# Minibinder variants against a CENP-V/GFA domain-containing protein

The target is a CENP-V/GFA domain-containing protein from Alphaproteobacteria.

Target sequence: MLYAGQCHCGKLKASFETQKTPAELGVRTCQCDFCRRVGAVNISDPEGAVVIDAAEADVLRYRFALRTADFLLCRNCGVYIAAVIGEGENIRSTINVAGLRMKAFLNVEEAPMEYGAESTEERIARRFRKWTPTRFTDAAFAASNFGPH

Starting binder: NPESERRARYLVRVIFESGNSEAYAEFAEILNVNDDLDEKDEEANRALLRAFDAFVEKYPEFAEN

Co-folded model of the target and the binder:
């Protein structure tokens, strides 16, 4: 199954491929202050694939607190689309299906998630284990390093 | 369905290469409207393939050989 979405203005585009149904994957609502403010509905599949199609100049990379991931927002319309970690050929993401308007995931039962008790190392390890293998179409991202260095 | 998945992968790739945001928005809507159907439903799969054919008629630059 292939899903397609974009930010409000269309400058940030993403596709998500998975062999799981929306019900099998489920969606997660992170209860941290940032995710609650933006209304993020997150999905990932460690066996899936995400492609982010966006010019680097159109992407705002936001880091906060422990700076364990880069949160990608559109510089033009402000929509949050994904959190990203890693570098080179080992980039992983969780995508905000609400911001991308991937409608197949918007009526699925939501699981609220609390990660406040995790150490920095536990959080990084969990994200690499659970988040989706990701690539960018713009070669300007080839040298990028997302999250902890 | 293997054929609809193959065509969807092809179309996303060529639309990304083209930079045509209007075409992408239309293609994304085709996928969003048809996501309400059971993936194993043969009628749903035929409807999706017809939607891809109509899309390619509008954007012939994305047609396969």
């Amino acid at each position: 199954m292939l899903y397609a979405g974009q930010c409000h203005c269309g400058k940030l585009k993403a596709s998500f491929e998975t062999q799981k149904t929306p019900a099998e994957l489920g969606v997660r609502t992170c209860q941290c202050d940032f995710c609650r403010r933006v209304g993020a509905v997150n999905i990932s599949d460690p066996e899936g694939a995400v492609v982010i199609d966006a010019a680097e100049a159109d992407v705002l990379r936001y880091r906060f607190a422990l700076r364990t991931a880069d949160f990608l927002l559109c510089r033009n319309c402000g929509v949050y689309i994904a959190a990203v970690i890693g570098e080179g050929e080992n980039i992983r993401s969780t995508i905000n299906v609400a911001g991308l308007r991937m409608k197949a995931f918007l009526n699925v039962e939501e699981a609220p998630m609390e990660y406040g008790a995790e150490s920095t190392e536990e959080r990084i390890a969990r994200r690499f284990r659970k988040w989706t293998p990701t690539r960018f179409t713009d070669a300007a991202f080839a040298a990028s390093n997302f999250g902890p260095h | 369905n293997p054929e609809s998945e193959r065509r969807a992968r092809y179309l996303v790739r060529v639309i990304f290469e083209s930079g045509n945001s209007e075409a992408y928005a239309e293609f994304a809507e085709i996928l969003n409207v048809n996501d309400d159907l059971d993936e194993k439903d043969e009628e749903a799969n035929r409807a999706l393939l017809r939607a891809f054919d109509a899309f390619v008629e509008k954007y012939p630059e994305f047609a396969e050989n």

All complexes described here are computed models, and the binding outcomes are predicted from them rather than measured.

## D35V

Asp35, in the binder's second helix, rests against the target's Tyr3 and Ala104. With valine there, predicted binding is weaker, and the starting design remains the parent. Val35 touches the same two residues, so the contacts do not explain the drop. A nonpolar, β-branched side chain may suit this helical position poorly.

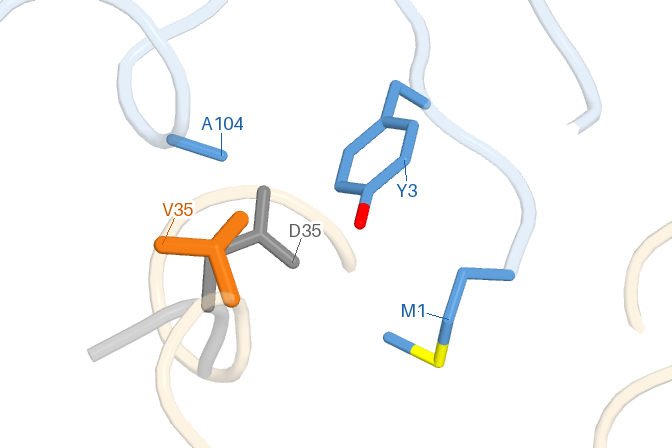
D35V beside target Met1, Tyr3 and Ala104, with the old side chain gray, the new one orange and target residues blue. These views use one predicted model apiece and draw its polar contacts as dashes; the text follows the consensus of the predictions, so the two can differ.

## R9M + A25V

Arg9 in the binder's first helix forms a salt bridge with target Glu17, while Ala25 in the second only grazes target Gln6. The variant comes out far behind in the prediction, with no reliable placement on the target. Losing the charge pair is a plausible cause, though the bulkier Val25 may contribute.

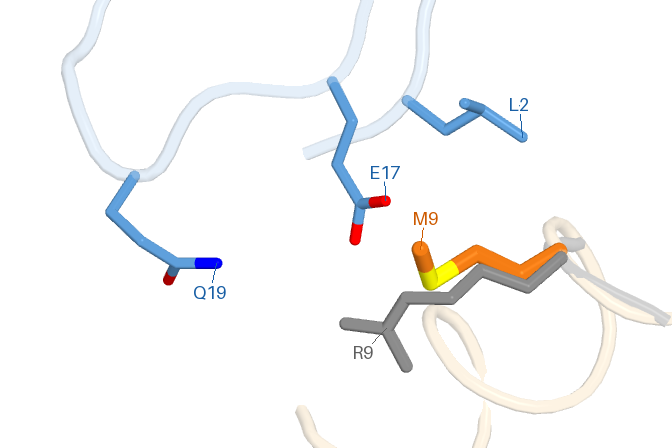
R9M overlaid on the parent's pose, near target Leu2, Glu17 and Gln19.

## S21A + Y24F

Both edits remove a hydroxyl from helix 2. Ser21 hydrogen-bonds to target Lys13, and Tyr24 lies against target Ala4, Gln6 and Lys13 while bonding to the backbone of Gly5 and Ala14. Predicted affinity falls. Phe24 keeps the ring contacts, but Ala21 hardly reaches Lys13, and the hydrogen bonds at both positions are gone. Their combined loss may account for the result.

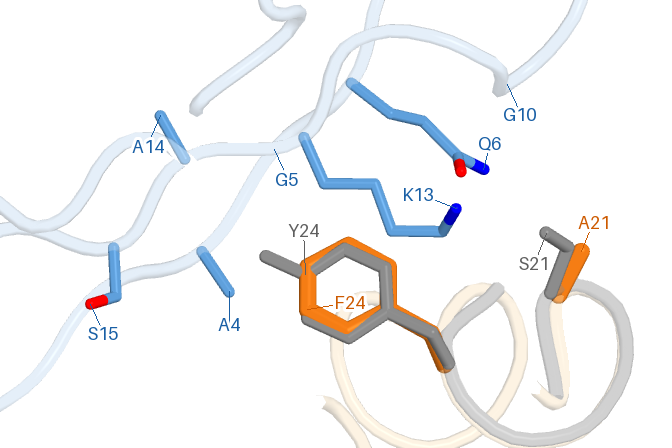
S21A and Y24F among target Gly5, Gln6, Lys13 and Ala14.

## D35N

The binder's Asp35, next to target Tyr3 and Ala104, becomes its neutral amide. This variant comes out ahead in the prediction and is the new parent. Asn35 touches target Met1 and Tyr3, and binder Glu5, Tyr24 and Phe27 gain packing with target Met1, Gly5 and Ala4, respectively. This largely nonpolar patch probably prefers an uncharged neighbor that can still hydrogen-bond.

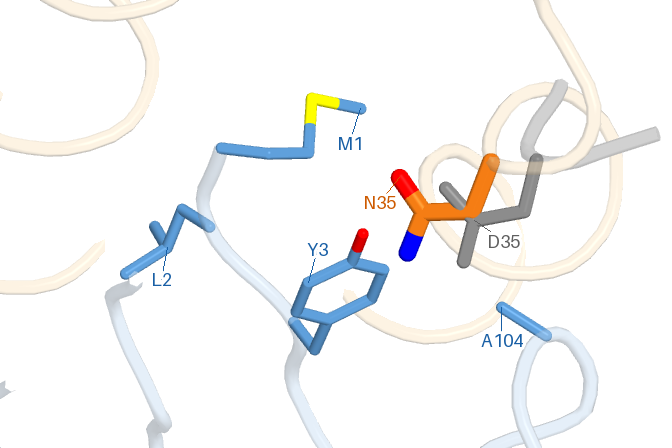
D35N with target Met1, Leu2, Tyr3 and Ala104.

## E5M + N34Y

Glu5 in helix 1 touches target Met1 and hydrogen-bonds to its backbone; Asn34 in helix 2 has no lasting target contact. By the model, the variant is much less likely to bind. Met5 meets target Met1 and Glu17 without that bond, and Tyr34 finds no partner. Binder Phe27 and Asn35 also lose target Ala4 and Met1, respectively, suggesting a looser fit.

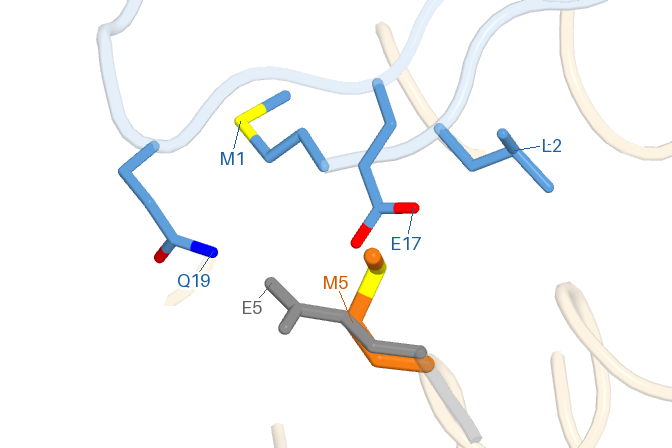
E5M near target Met1, Leu2 and Glu17.

## F27R + L31F

In helix 2, Phe27 covers target Ala4, and Leu31 sits against target Leu2 and Tyr3. Predicted binding is far weaker with both replaced, and the model settles on no dependable complex. A charge and a larger ring may be hard to fit against this nonpolar surface, but their effects cannot be separated.

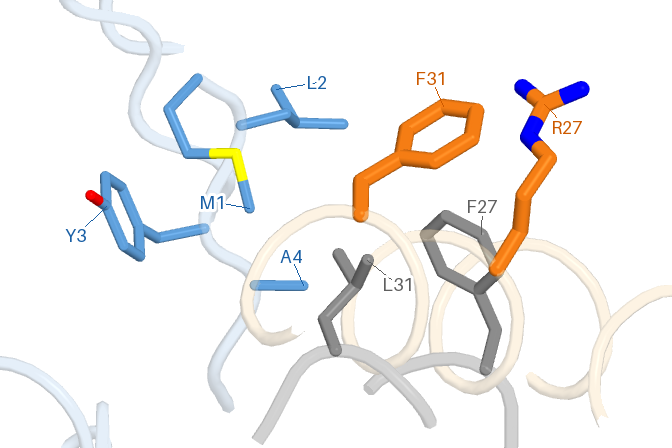
F27R and L31F superimposed on the parent's pose, by target Leu2, Tyr3 and Ala4.

## Y24R + D36N

Binder Tyr24 spans target Ala4, Gly5, Gln6 and Lys13 and bonds to the target backbone; binder Asp36 just brushes target Ala104. Predicted affinity falls sharply, and the binding position becomes uncertain. Arginine likely substitutes poorly for the flat ring, and it would bring positive charge close to Lys13.

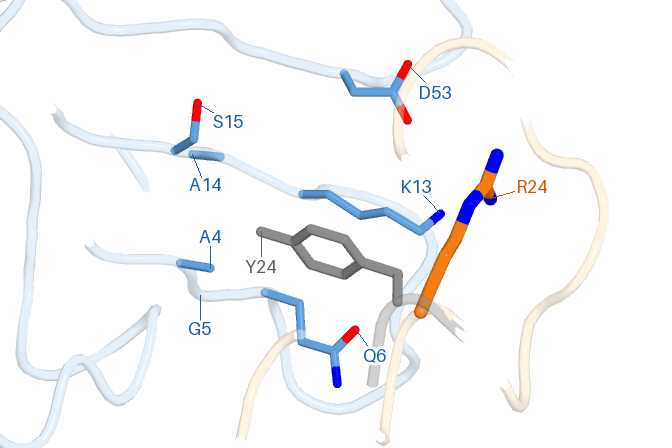
Y24R placed on the parent's pose, amid target Ala4, Gln6 and Lys13.

## A8Y + N35M

Ala8 in helix 1 contacts target Leu2, and Asn35 in helix 2 contacts target Met1 and Tyr3. Together, these edits are expected to hurt badly. No trustworthy arrangement emerges, so crowding by Tyr8 and loss of the amide at 35 remain possible explanations only.

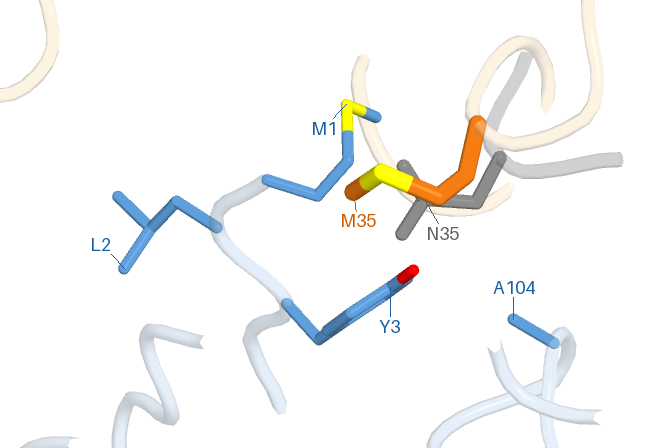
N35M beside target Met1, Tyr3 and Ala104.

## A8E + L31P

Binder Ala8 and Leu31 both touch target Leu2, with Leu31 also reaching target Tyr3. The variant lands far behind its parent in the prediction and cannot be placed with confidence. Proline probably disrupts helix 2, while glutamate would put a charge beside the target's leucine.

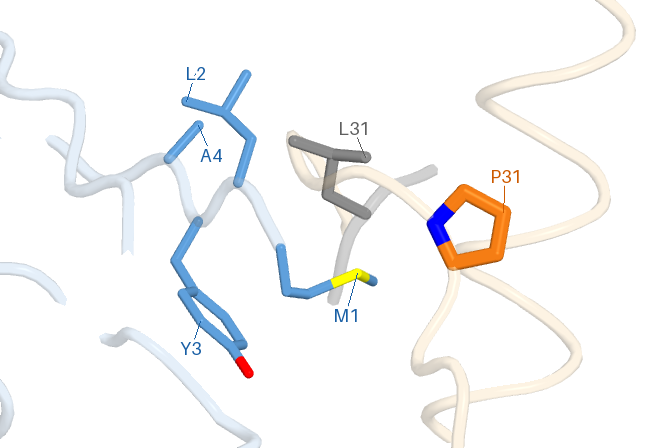
L31P overlaid on the parent's pose, near target Leu2 and Tyr3.

## N20D + D36L

Asn20, in the loop between the binder's first two helices, makes no consistent contact, and binder Asp36 only skims target Ala104. Predicted affinity rises, and both edits are carried forward. Leu36 now leans on target Lys103, while Asp20 stays unengaged. Leucine may suit the hydrocarbon stretch of the lysine, though neither edit is tested alone. Some packing with target Met1, Tyr3 and Ala4 is lost elsewhere.

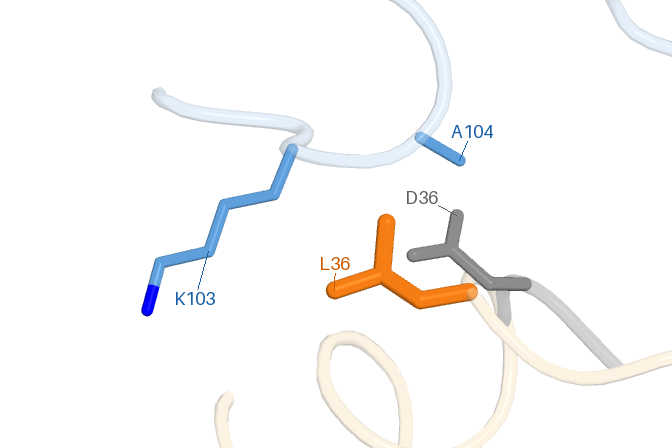
D36L with target Lys103 and Ala104.

## Y24F + N35F

Both binder residues hydrogen-bond to the target backbone in this parent: Tyr24 to Gly5 and Ala14, and Asn35 to Leu2. With two phenylalanines, predicted binding is much weaker. Phe24 retains the ring packing, and Phe35 spreads across target Met1, Tyr3, Pro22 and Ala104. The added surface apparently cannot offset the lost backbone bonds, which include one from binder Asn32 to target Lys103.

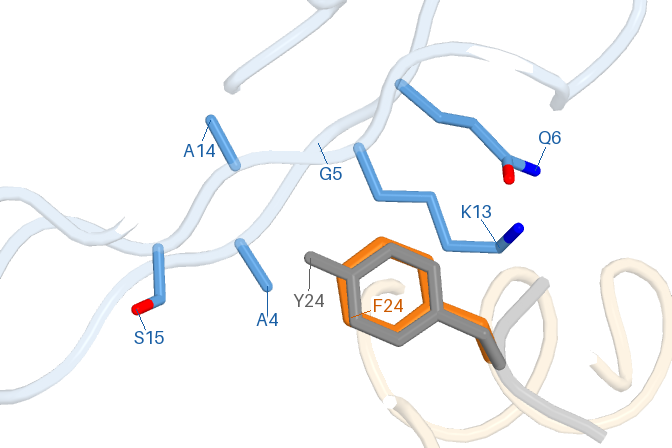
Y24F among target Ala4, Gly5, Lys13 and Ala14.

## Y24F + N32Y

Asn32 in helix 2 touches target Lys103 and bonds to the backbone of Arg101 and Lys103, much as binder Tyr24 does with target Gly5 and Ala14. The model rates this variant far less likely to bind and gives no clear complex. Tyrosine may be too large to reproduce the amide's bonds, compounding the missing hydroxyl at 24.

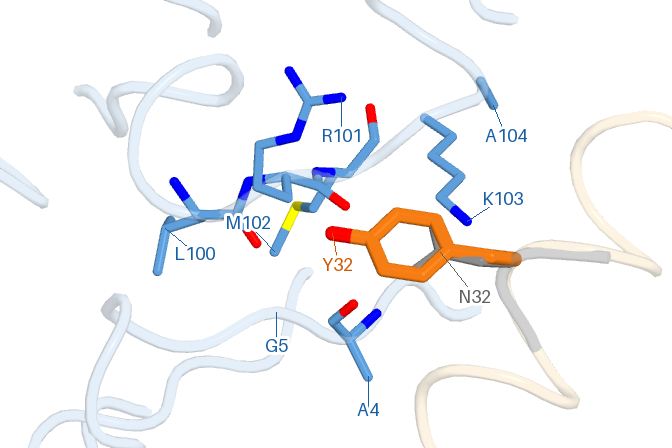
N32Y set onto the parent's pose, by target Arg101, Met102 and Lys103.

## A8I + R9K

These neighbors in helix 1 face target Leu2 and Glu17, the latter through Arg9's salt bridge. Predicted affinity drops steeply, leaving no reliable contacts to inspect. Lysine preserves the charge, so the cause may be its shorter reach, the extra bulk of Ile8, or both.

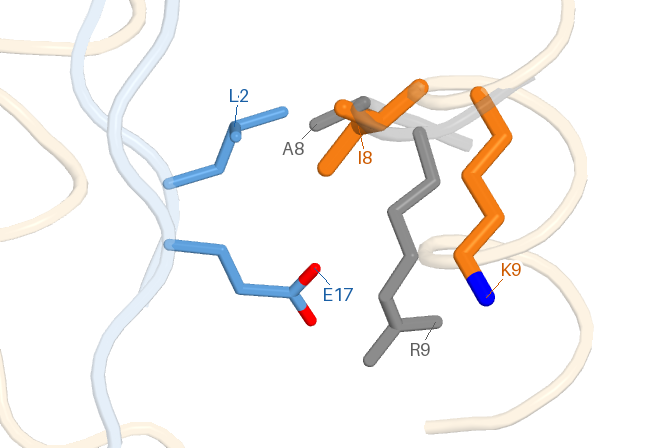
A8I and R9K near target Leu2 and Glu17.

## V12S + E29N

Val12 in helix 1 rests on target Leu2, and Glu29 in helix 2 forms a salt bridge with target Lys103. The pair of edits is expected to hurt greatly, and no well-defined complex results. Removing a hydrophobic contact and a charge pair plausibly loosens both helices from the target at once.

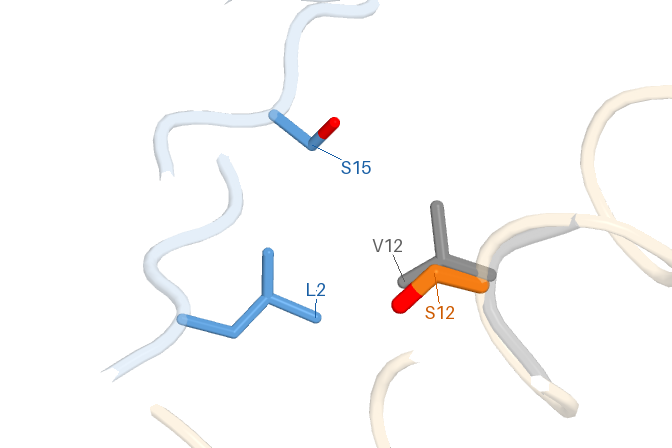
V12S superimposed on the parent's pose, with target Leu2 and Ser15.

## V12I + E29D

Binder Val12, against target Leu2, gains a carbon, while binder Glu29, paired with target Lys103, loses one. The variant comes out far behind in the prediction. Ile12 still meets Leu2, but Asp29 scarcely reaches Lys103, and binder Asn32 loses its bond to that lysine's backbone. The salt bridge seems to need glutamate's length, although isoleucine may share the blame.

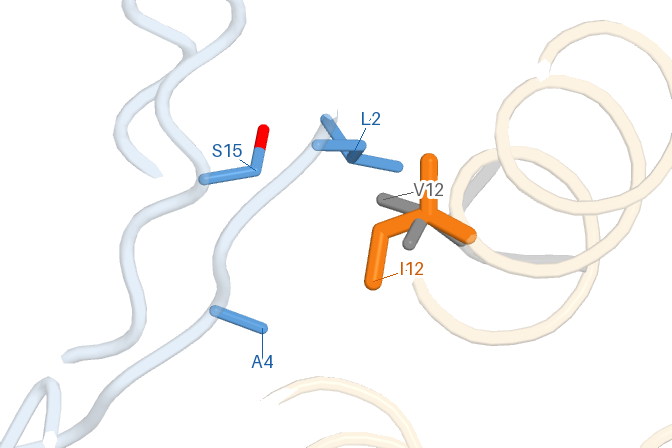
V12I beside target Leu2, Ala4 and Ser15.

## E5M

In the current parent, Glu5 makes only glancing contact with target Met1. Methionine alone makes predicted binding far weaker. Met5 lies against target Met1 and Glu17, yet binder Asn32 loses its backbone bond to target Lys103. The new packing may shift the binder at the expense of helix 2.

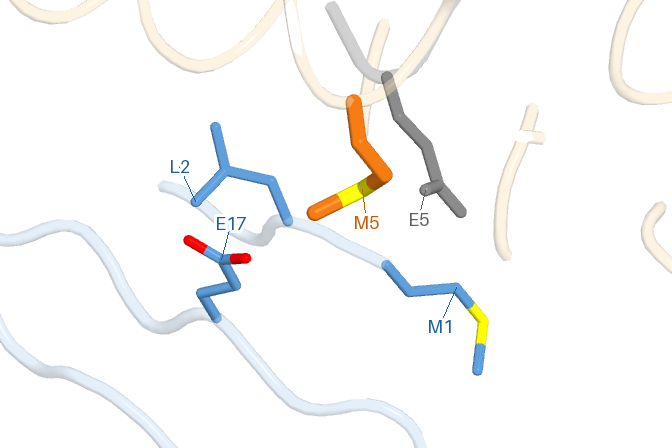
E5M with target Met1, Leu2 and Glu17.

## E5M + D38P

The same edit to Glu5, at the edge of target Met1, is combined with proline at Asp38, a binder loop residue with no regular target contact. Predicted binding is stronger, and this variant becomes the parent.

Met5 touches target Met1, Leu2 and Glu17, and binder Ser21 gains a backbone bond to target Gly10, although binder Ala8 and Val12 lose Leu2. Comparison with E5M alone credits the recovery to Pro38, which itself stays off the target. It may stiffen the loop in a way that accommodates methionine, but the contacts do not establish this.

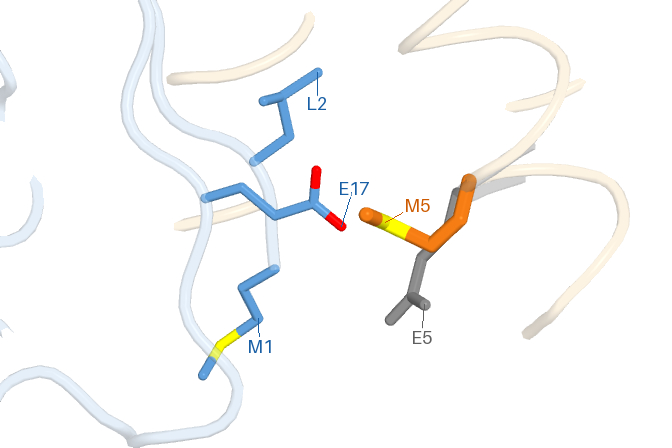
E5M alongside target Met1, Leu2 and Glu17.

## Y24F + L31V

Binder Tyr24 keeps its ring contacts but now bonds only to the backbone of target Ala14; binder Leu31 touches target Leu2. Predicted affinity is about unchanged, and the parent is kept. Phe24 packs as tyrosine does, and Val31 moves to target Ala4. Binder Val12 and Phe27 gain contacts with Leu2, perhaps balancing the missing hydroxyl and binder Asn32's separation from target Lys103.

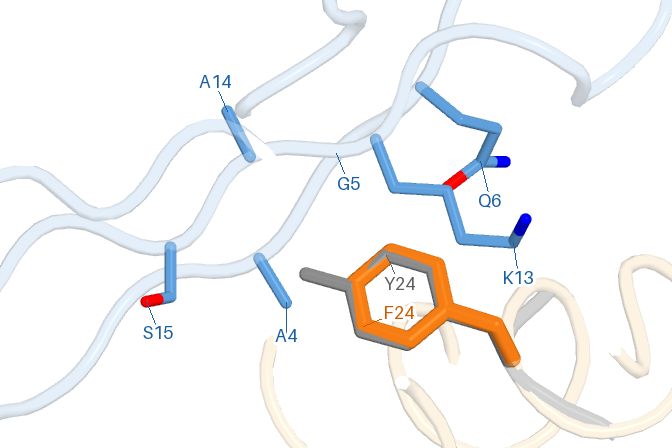
Y24F near target Ala4, Gln6, Lys13 and Ala14.

## F16M + Y24W

Phe16 in helix 1 contacts target Lys13, Val51 and Asp53, while binder Tyr24 covers target Ala4 through Gln6 and Lys13 and bonds to Ala14. The variant is more likely to bind, by the model, and both edits are kept.

Trp24 hydrogen-bonds to target Gln6 and the Gly5 backbone while lying against Ala4, Gln6 and Lys13. Met16 touches target Ala14, Val51 and Asp53, and binder Val12 and Phe27 regain packing. Flexible methionine may make room for the larger ring, but neither edit can be credited separately.

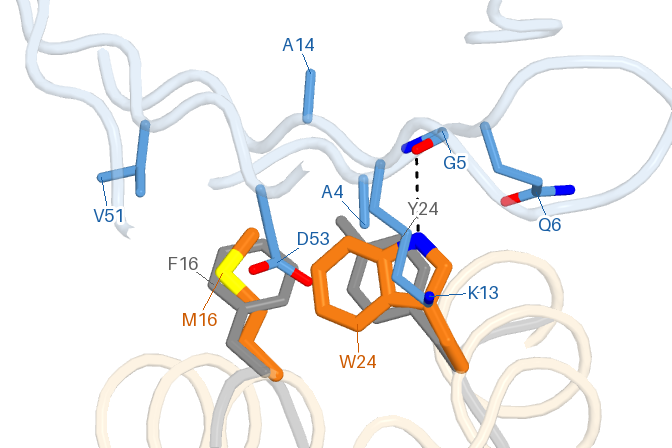
F16M and Y24W among target Gly5, Gln6, Ala14, Val51 and Asp53.

## D35N + N20D + D36L + E5M + D38P + F16M + Y24W

This last variant is the best overall, far ahead of the starting design in the prediction.

Final binder: NPESMRRARYLVRVIMESGDSEAWAEFAEILNVNNLLPEKDEEANRALLRAFDAFVEKYPEFAEN

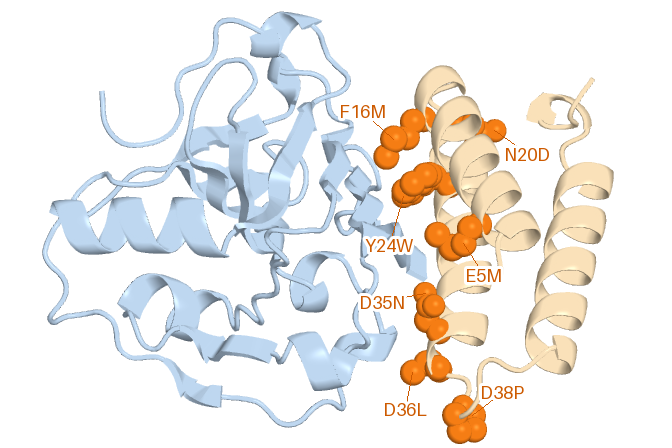
The whole final complex, with the target pale blue, the binder pale orange and side chains that differ from the start as orange spheres.

## What the predictions favor

Helix 2 carries much of the modeled interface. The predictions favor an aromatic residue at binder position 24, generally one that can donate a hydrogen bond, although phenylalanine is tolerated alongside L31V. Ser21, Asn32 and Asn35 supply small, neutral groups that bond to the target backbone. Target Lys103 is met by a full-length glutamate at 29 and a leucine at 36.

Nonpolar side chains at binder positions 12, 27, 28 and 31 cover the target strand from Leu2 to Ala4. On helix 1, the favored design keeps alanine at 8, pairs Arg9 with target Glu17 and sets Met16 against target Val51. Methionine at 5 is favored only together with Pro38.

The predictions argue against charge on the nonpolar patch, proline within helix 2, larger residues at 8 or 32, a shorter side chain at 29 and hydrophobic residues at 35. Most of these cautions come from paired edits, so they apply most firmly to the combinations tested.